# An antibody Fv against a Burkholderiaceae zinc finger protein

The starting design is an antibody Fv that sits across helices, strands and loops of a zinc finger Ogr/Delta-type domain-containing protein from Burkholderiaceae.

Target sequence, possibly one domain of the protein: MKEKQESCPLCGSQAAARTRQGSYGQWVLYACDNPQCGPVEISTKARRSLREPARQAELRALARSSREHGKVPRVGFDGPRGELYVEFD

Starting design: VH: EVQLVQSGAEVKKPGESLKISCKGSGYLFLYQRIGWVRQMPGKGLEWMGIIFPIFSDTRYSPSFQGQVTISADKSITTAYLQWSSLKASDTAMYYCARVKNFRRVPAFDLWGQGTLVTVSS VL: DIVMTQTPLSSPVTLGQPASISCRSSQSLVDNEGSTGLSWLQQRPGQPPRLLIYEASNRFSGVPDRFSGSGAGTDFTLKISRVEAEDVGVYYCMQTLQYPDTFGGGTKVEIK

A model of the two together, with the target as the first chain:
Amino acid sequence: MKEKQESCPLCGSQAAARTRQGSYGQWVLYACDNPQCGPVEISTKARRSLREPARQAELRALARSSREHGKVPRVGFDGPRGELYVEFD
Amino acid sequence: EVQLVQSGAEVKKPGESLKISCKGSGYLFLYQRIGWVRQMPGKGLEWMGIIFPIFSDTRYSPSFQGQVTISADKSITTAYLQWSSLKASDTAMYYCARVKNFRRVPAFDLWGQGTLVTVSS
Amino acid sequence: DIVMTQTPLSSPVTLGQPASISCRSSQSLVDNEGSTGLSWLQQRPGQPPRLLIYEASNRFSGVPDRFSGSGAGTDFTLKISRVEAEDVGVYYCMQTLQYPDTFGGGTKVEIK
């Protein structure tokens, strides 16, 4: 599997990033270990909508909380209306 | 136990403000959208707008833009519908509903019991 | 805005007989990924709406199999194969392809 160091889209910290193919395109798992953030998987379609600081802040809090419960949130961009969604495994 | 519970019936006068609530429980409230639907007495359903609680992203029907405010309080898993100045024509039943990401997943799959708002002129 | 037109406005039906409700949209409800943003709701007297069918033809959990949805593009049909007393109410189609979401005008099903 390809693994790179990239800036976490939520906090800007360097994180190991792993790409996979999903049903609706590419997904990148950012293994962020910043204490104010956490691991998060983001679709490449969703990434453009996550540039807003307020959205990044909400998702950092989600990733932090999810990390405490051993979960990784997935942030996608789907549906005919082209909207963000959040799910967990 | 997965449910949306709305606040009780309201009787108001024209010009008064009102905020009604829709509390979600038994599911991950922040990560599913809540839509608001009006039903005037003896009439059909009208989509008013929608909120995505985690981001407080809202969309309004053009018919309701500027007429109501949709908001949420994430700490108590509650969405709100609010009027700054009620009119007699606001007399209706108001429903909230959960709107999942709609592709390959049911939208409007969970409904509140409704809040009757009566505005007597 | 996508206009949703339902027919008939009222459908009186003999118990045990089929009912058929039509919904037509002013534009295709199929998105770029092949999903169809069309749902059917039931509202029994004095109750909130409930979901029957999503994505034009998928029966929601707990909905009896006498309810079926069909159609594509702009023309959709809800069928009740054998109407029961509990099926009395108003049925709405609804599109969720694009904002604002819109409903059909409703079809009242009643026992004659």
């Amino acid at each position: 599997m390809k693994e790179k160091q990239e800036s976490c889209p939520l906090c800007g910290s360097q994180a190991a990033a792993r790409t996979r193919q999903g049903s609706y395109g590419q997904w990148v798992l950012y293994a962020c270990d910043n204490p104010q953030c956490g691991p998060v998987e983001i679709s490449t379609k969703a990434r453009r909508s996550l540039r807003e600081p307020a959205r990044q802040a909400e998702l950092r809090a989600l990733a932090r909380s999810s990390r405490e419960h051993g979960k990784v949130p997935r942030v996608g961009f789907d549906g005919p209306r082209g909207e963000l969604y959040v799910e967990f495994d | 136990e997965v449910q949306l519970v709305q606040s009780g019936a309201e009787v108001k006068k024209p010009g008064e403000s009102l905020k009604i609530s829709c509390k979600g429980s038994g599911y991950l409230f922040l990560y599913q959208r809540i839509g608001w639907v009006r039903q005037m007495p003896g009439k059909g359903l009208e989509w008013m707008g929608i909120i995505f609680p985690i981001f407080s992203d809202t969309r309004y029907s053009p018919s309701f833009q500027g007429q109501v405010t949709i908001s949420a309080d994430k700490s108590i898993t509650t969405a709100y519908l609010q009027w700054s100045s009620l009119k007699a024509s606001d007399t209706a039943m108001y429903y909230c509903a959960r709107v999942k990401n709609f592709r390959r997943v049911p939208a409007f799959d969970l409904w509140g019991q409704g809040t009757l708002v009566t505005v007597s002129s | 805005d996508i206009v949703m037109t339902q027919t008939p406005l009222s459908s009186p039906v003999t118990l045990g007989q089929p009912a058929s409700i039509s919904c037509r949209s002013s534009q295709s409800l199929v998105d770029n990924e092949g999903s169809t943003g069309l749902s059917w709701l039931q509202q029994r007297p004095g109750q909130p709406p409930r979901l029957l069918i999503y994505e034009a033809s998928n029966r929601f959990s707990g909905v009896p199999d006498r309810f079926s949805g069909s159609g594509a593009g702009t023309d959709f049909t809800l069928k009740i194969s054998r109407v029961e007393a509990e099926d009395v109410g108003v049925y709405y189609c609804m599109q969720t392809l694009q904002y604002p979401d819109t409903f059909g005008g409703g079809t009242k099903v009643e026992i004659k």

The prefixes H: and L: mark the binder's heavy and light chains, and target residues have no prefix. Numbering is sequential along each chain. The structures here are modeled rather than measured, so every effect on binding is a prediction.

CDR-H1 and CDR-H2 cover a hydrophobic surface made of helical L59 and L62, strand residues L84 and V86, and loop residue F88. Nearby, H:D57 forms a salt bridge with R55, as do H:K74 with E58 and H:R33 with E83. CDR-H3 and CDR-L3 meet the stretch from D78 to Y85, while CDR-H3 and CDR-L1 share the loop residue Y24. Each design below is made from the best one so far, the incumbent, and compared with it.

## 1. L:E33D

L:E33 in CDR-L1 rests against Y24. The sequence containing L:E33D is predicted to bind the target far more loosely, and the starting design stays.

No reliable pose emerges. Aspartate keeps the charge but is one methylene shorter, which suggests that reach matters here.

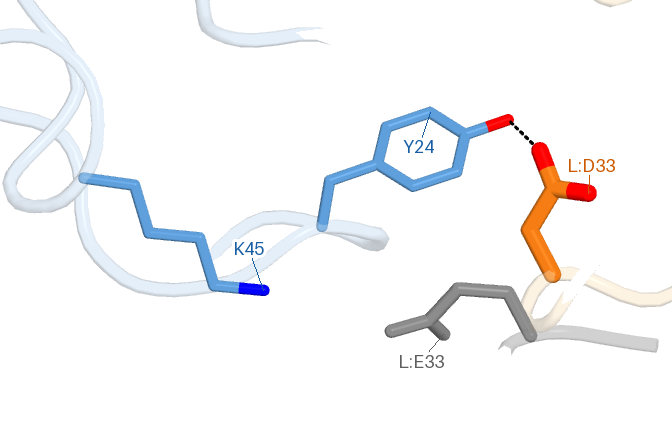
L:E33D near Y24 and K45, with the old side chain gray, the new one orange and target residues blue. Only one of the repeated predictions is pictured each time, with dashes for its possible hydrogen bonds; the discussion ignores those that don't recur across predictions.

## 2. H:R104M

H:R104 in CDR-H3 lies against Y24 and hydrogen bonds to it. With H:R104M, the resulting binder is predicted to be about as tight as the incumbent, which is retained.

Methionine makes no lasting target contact, so the arginine's interactions with Y24 appear dispensable.

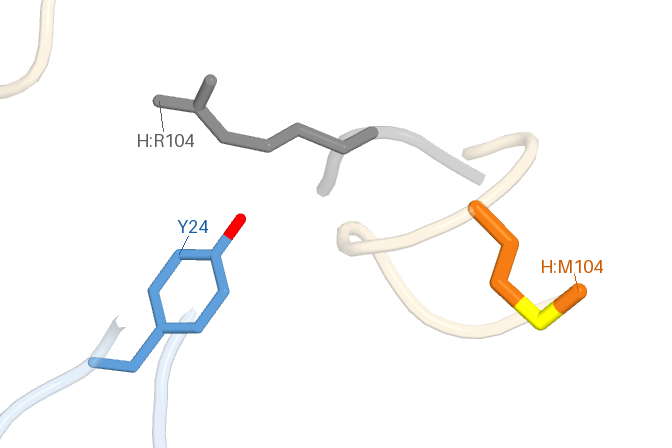
H:R104M beside Y24.

## 3. H:Y31F, H:F52S and L:T96W

H:Y31 packs against L62, V86 and F88, H:F52 touches V86, and the L:T96 backbone hydrogen bonds to R81. The predicted effect of the three changes is weaker binding, and they are dropped.

H:F31 and L:W96 preserve the old contacts, and H:R59 gains hydrogen bonds to the backbone of R81 and G82. H:S52, however, loses contact with the target. Removing its aromatic ring is a plausible cause, though that change is not isolated.

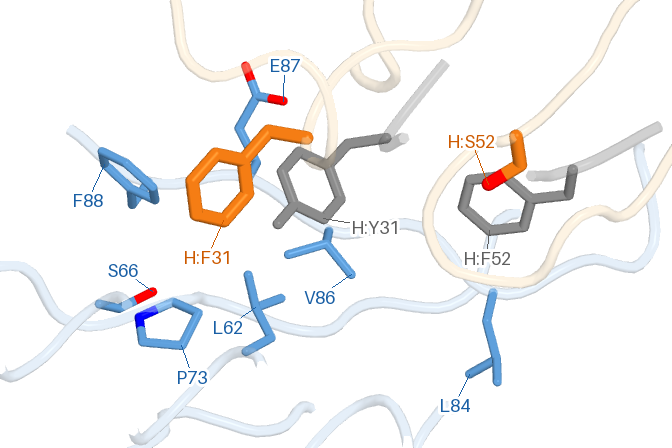
H:Y31F and H:F52S with target residues including L62, V86 and F88.

## 4. H:R103Q

H:R103 forms a salt bridge with D78, leans on Y24 and G79, and hydrogen bonds to the G79 backbone. In the H:R103Q variant, predicted recognition of the target is far poorer, so the incumbent stands.

The variant cannot be placed with confidence. Glutamine is shorter and neutral, and probably leaves D78 without a positive partner.

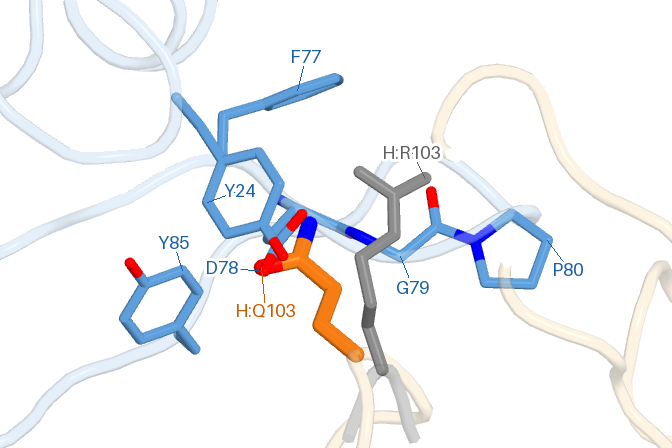
H:R103Q laid onto the earlier pose, near Y24, D78 and G79.

## 5. H:I54M, H:F55V and H:F102L

H:I54 touches E58, H:F55 nestles among R55, E58, L59 and L84, and H:F102 lies against R81. The sequence containing these three changes is predicted to bind much more loosely and is set aside.

There is no dependable pose to inspect. Valine seems too small to replace H:F55 between helix and strand, but either of the other changes could contribute.

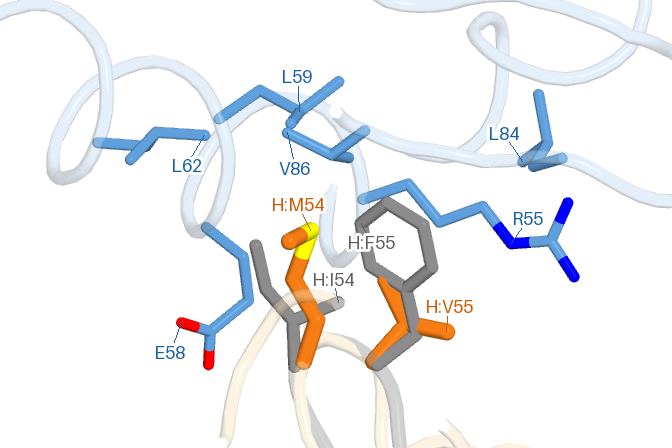
H:F55V and H:I54M laid onto the earlier pose, near R55, E58, L59 and L84.

## 6. H:R33Q, H:F102D and L:L97F

H:R33 pairs with E83 and hydrogen bonds to the L84 backbone, H:F102 contacts R81, and L:L97 grazes P80 and R81. With all three changed, the binder is predicted to be looser than the incumbent and is not kept.

H:Q33 only brushes R81 and E83, and H:D102 sits near the similarly charged E87. These likely penalties seem to outweigh the packing of L:F97 on P80 and a new salt bridge from H:R59 to E83.

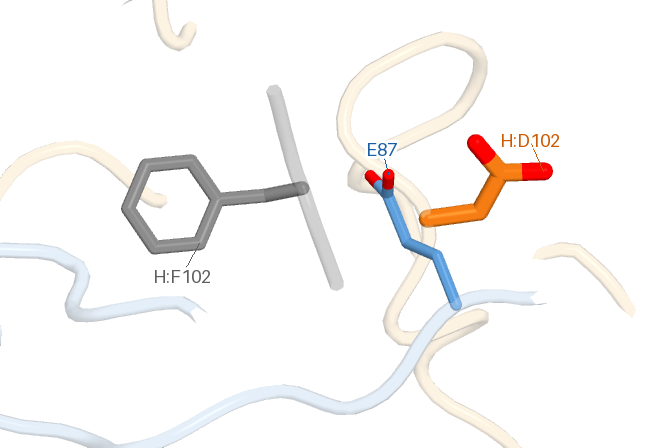
H:F102D near E87, with the old binder laid onto the new pose.

## 7. H:R104L, L:Y99H and L:D101Y

H:R104 contacts Y24. In CDR-L3, L:Y99 packs against R81 and E83 and hydrogen bonds to the latter, while L:D101 forms a salt bridge with R81. The expected effect of these changes is that binding gets weaker, leaving the incumbent in place.

The pose shifts, and H:R33 loses its bond to the L84 backbone. H:L104 still touches Y24 and L:H99 still bonds to E83, but L:Y101 offers R81 only packing. The missing charge pair may account for part of the loss.

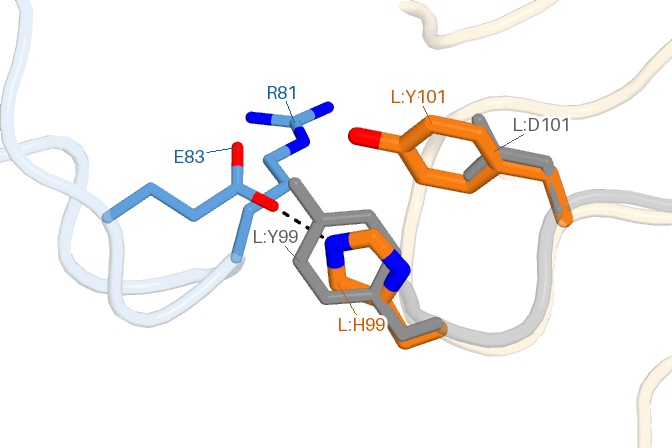
L:Y99H and L:D101Y near R81 and E83, with the old binder laid onto the new pose.

## 8. H:R104L

Here H:R104, with its packing and hydrogen bond to Y24, is changed alone. In the H:R104L variant, predicted recognition is essentially intact, and the incumbent remains.

Leucine keeps the packing against Y24. H:P106 gains contact with R81, while the L:T96 backbone loses its bond there. By inference, the loss in design 7 involves its light-chain changes.

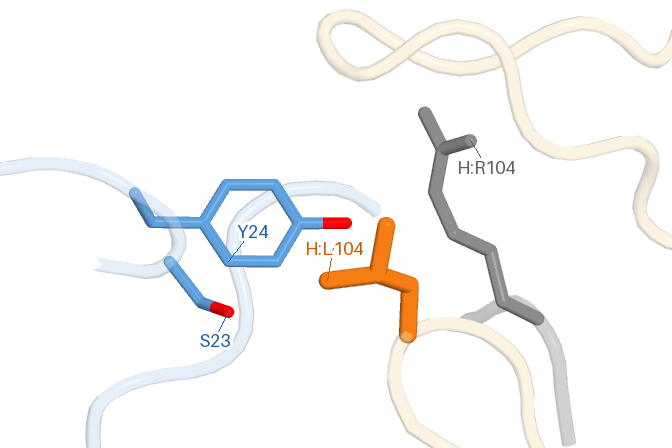
H:R104L beside S23 and Y24.

## 9. L:Q98Y

L:Q98 in CDR-L3 makes only glancing contact with R81. The sequence containing L:Q98Y is predicted to bind more tightly and becomes the incumbent.

The tyrosine settles against P80. Aromatic faces pack well on proline rings, which may explain the gain. Elsewhere, H:R59 now hydrogen bonds to the R81 backbone and H:F102 reaches Y24.

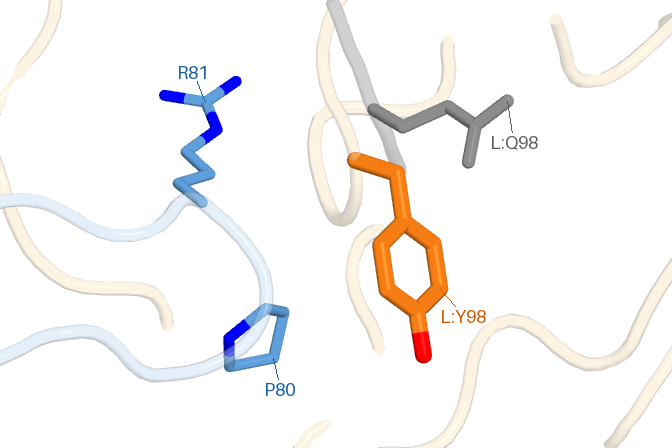
L:Q98Y beside P80 and R81.

## 10. H:R104G

In the new incumbent, H:R104 only skims Y24. With H:R104G, the binder is predicted to be far looser, and the change is rejected.

Glycine has no stable target contact, and the contacts just gained by H:R59 and H:F102 disappear. Since methionine and leucine are tolerated in the starting design, the cause is probably not the lost charge. Glycine's flexibility may instead unsettle this version of CDR-H3.

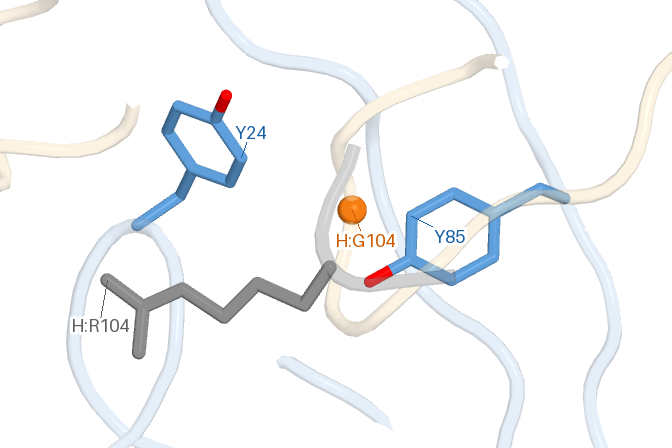
H:R104G near Y24 and Y85, with the old binder laid onto the new pose.

## 11. H:N101Y

H:N101 in CDR-H3 rests on Y85 and hydrogen bonds to the V86 backbone. The predicted effect of H:N101Y is much weaker binding, so the incumbent is unchanged.

No trustworthy pose results. Tyrosine may be too bulky for the loop as it is arranged here, and is unlikely to reproduce asparagine's bond to the strand.

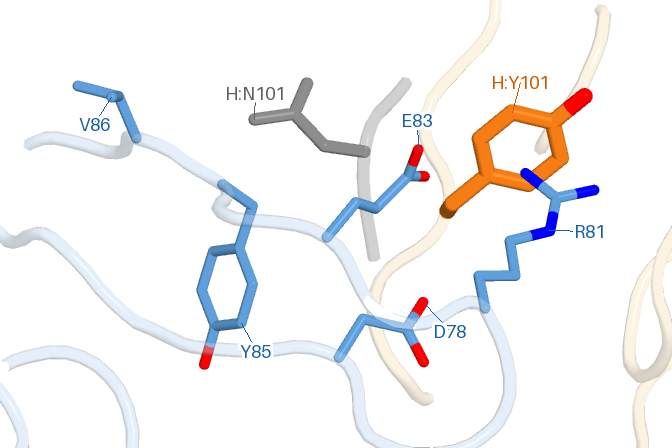
H:N101Y laid onto the earlier pose, near D78, Y85 and V86.

## 12. L:Y98L

L:Y98 lies against P80. In the L:Y98L variant, predicted recognition is poorer, and tyrosine stays.

Leucine also touches P80, so the contacts alone do not explain the difference. A flat ring probably fits the proline better than a branched side chain does.

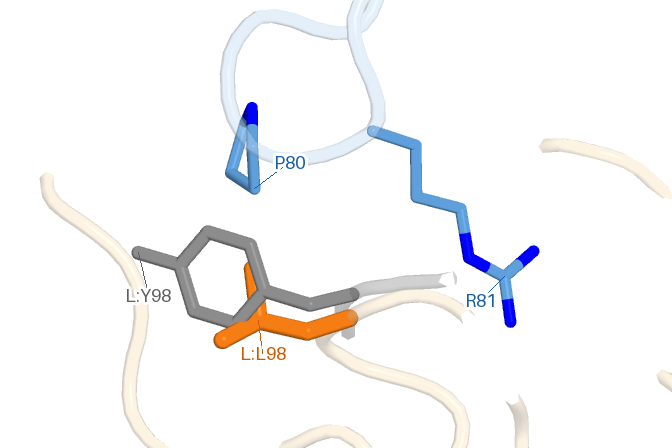
L:Y98L beside P80 and R81.

## 13. H:R59W, L:S35R and L:Y99R

H:R59 hydrogen bonds to the backbone of R81 and G82, L:S35 lightly touches Y24, and L:Y99 engages R81 and E83. The sequence containing all three changes is predicted to bind far more loosely and is discarded.

Its placement is uncertain. Tryptophan may forfeit the backbone bonds, and L:R99 may repel R81, but the effects cannot be separated.

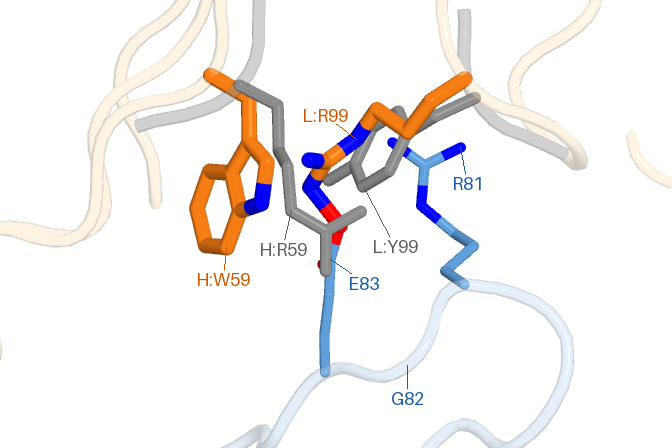
L:Y99R and H:R59W with R81, G82 and E83.

## 14. H:N101Y, H:R104G and L:G37R

H:N101 contacts Y85 and the V86 backbone, H:R104 grazes Y24, and L:G37 in CDR-L1 has no regular target partner. With these changes together, the binder is predicted to be tighter than the incumbent and replaces it.

H:Y101 hydrogen bonds to D78 and packs against D78, Y85 and E87. The backbones of H:R103 and H:G104 bond to E87, and H:Q32 bonds to the V86 backbone. H:F102 leaves Y24 and Y85. L:R37 takes over the D78 salt bridge from H:R103 and rests on P80, although it lies near the positive R81.

Both heavy-chain changes are predicted to be very harmful alone. Plausibly, glycine lets the loop rearrange around the tyrosine while L:R37 satisfies D78, but the credit belongs to the combination.

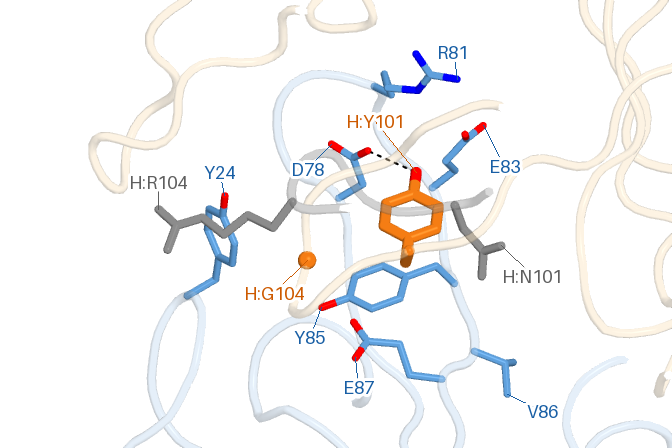
H:N101Y and H:R104G with target residues including D78, Y85 and E87.

## 15. H:Y101H, L:E33D and L:R37Y

H:Y101 and L:R37 both engage D78, and L:E33 rests on Y24. The expected effect of changing all three is far weaker binding, and the incumbent holds.

H:H101 hydrogen bonds to D78 and R81, but neither L:D33 nor L:Y37 keeps hold of the target. The bonds to E87 and the V86 backbone vanish, while H:F52 and H:F102 gain packing on Y85. Losing the D78 salt bridge may undo the loop arrangement, though design 1 suggests that L:E33D could also be responsible.

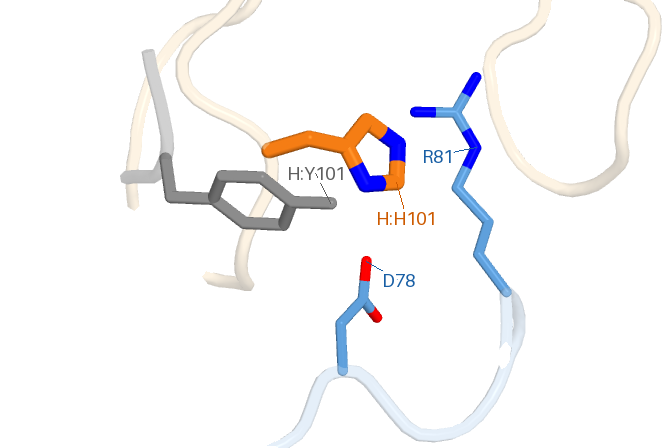
H:Y101H near D78 and R81, with the old binder laid onto the new pose.

## 16. H:Q32F

H:Q32 in CDR-H1 hydrogen bonds to the V86 backbone. In the H:Q32F variant, predicted recognition is better, and the change is kept.

Phenylalanine gives up that bond and packs against F88. H:L28 gains contact with H69 and K71, and H:Y31 hydrogen bonds to S66. Aromatic packing and a closer fit of CDR-H1 apparently outweigh the lost bond.

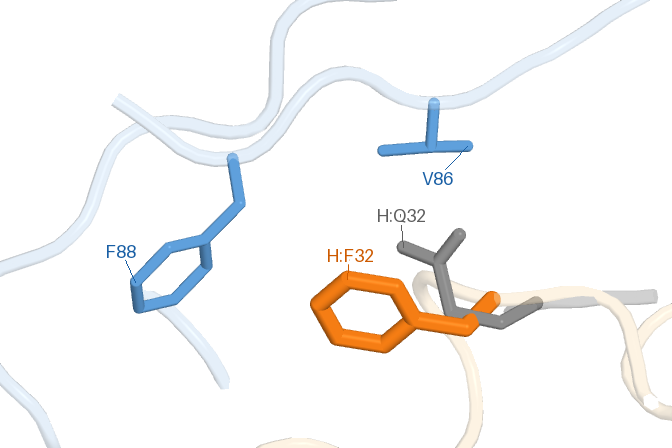
H:Q32F beside V86 and F88.

## What the target wants from a binder

Design 16 is the best overall, with predicted binding far stronger than that of the start. It carries H:Q32F, H:N101Y, H:R104G, L:G37R and L:Q98Y.

Final design: VH: EVQLVQSGAEVKKPGESLKISCKGSGYLFLYFRIGWVRQMPGKGLEWMGIIFPIFSDTRYSPSFQGQVTISADKSITTAYLQWSSLKASDTAMYYCARVKYFRGVPAFDLWGQGTLVTVSS VL: DIVMTQTPLSSPVTLGQPASISCRSSQSLVDNEGSTRLSWLQQRPGQPPRLLIYEASNRFSGVPDRFSGSGAGTDFTLKISRVEAEDVGVYYCMQTLYYPDTFGGGTKVEIK

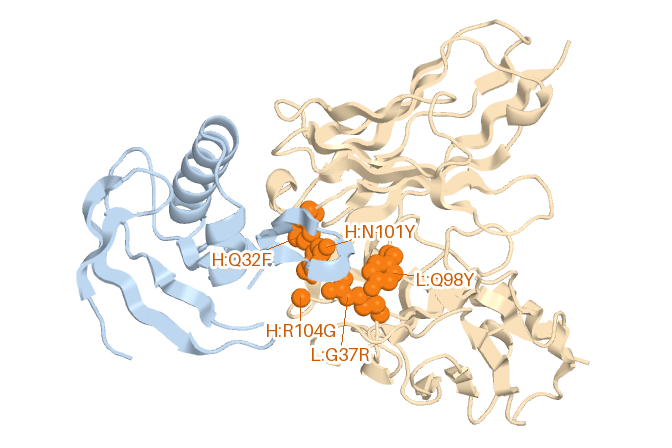
The final complex, with the target pale blue, the binder pale orange and side chains that differ from the start as orange spheres.

The predictions favor aromatic side chains on the target's nonpolar surfaces: H:Y31 and H:F32 around F88, H:F55 against L59 and L84, H:F52 on Y85, and L:Y98 on P80. They also favor complementary charges, with H:R33 at E83, L:D101 at R81 and an arginine at D78. L:Y99 spans R81 and E83, and the long acidic L:E33 reaches both Y24 and K45. The modeled salt bridges of H:D57 and H:K74 persist, but their value is untested.

In CDR-H3, the favored arrangement combines H:Y101 and H:G104 with L:R37, letting the loop backbone bond to E87. The predictions argue against introducing either heavy-chain residue alone, shortening L:E33, or exchanging the ring of L:Y98 for leucine. Less directly, because the changes come in groups, they also discourage shrinking the CDR-H2 aromatics, removing the charged partners of R81 and E83, and placing an acidic side chain beside E87.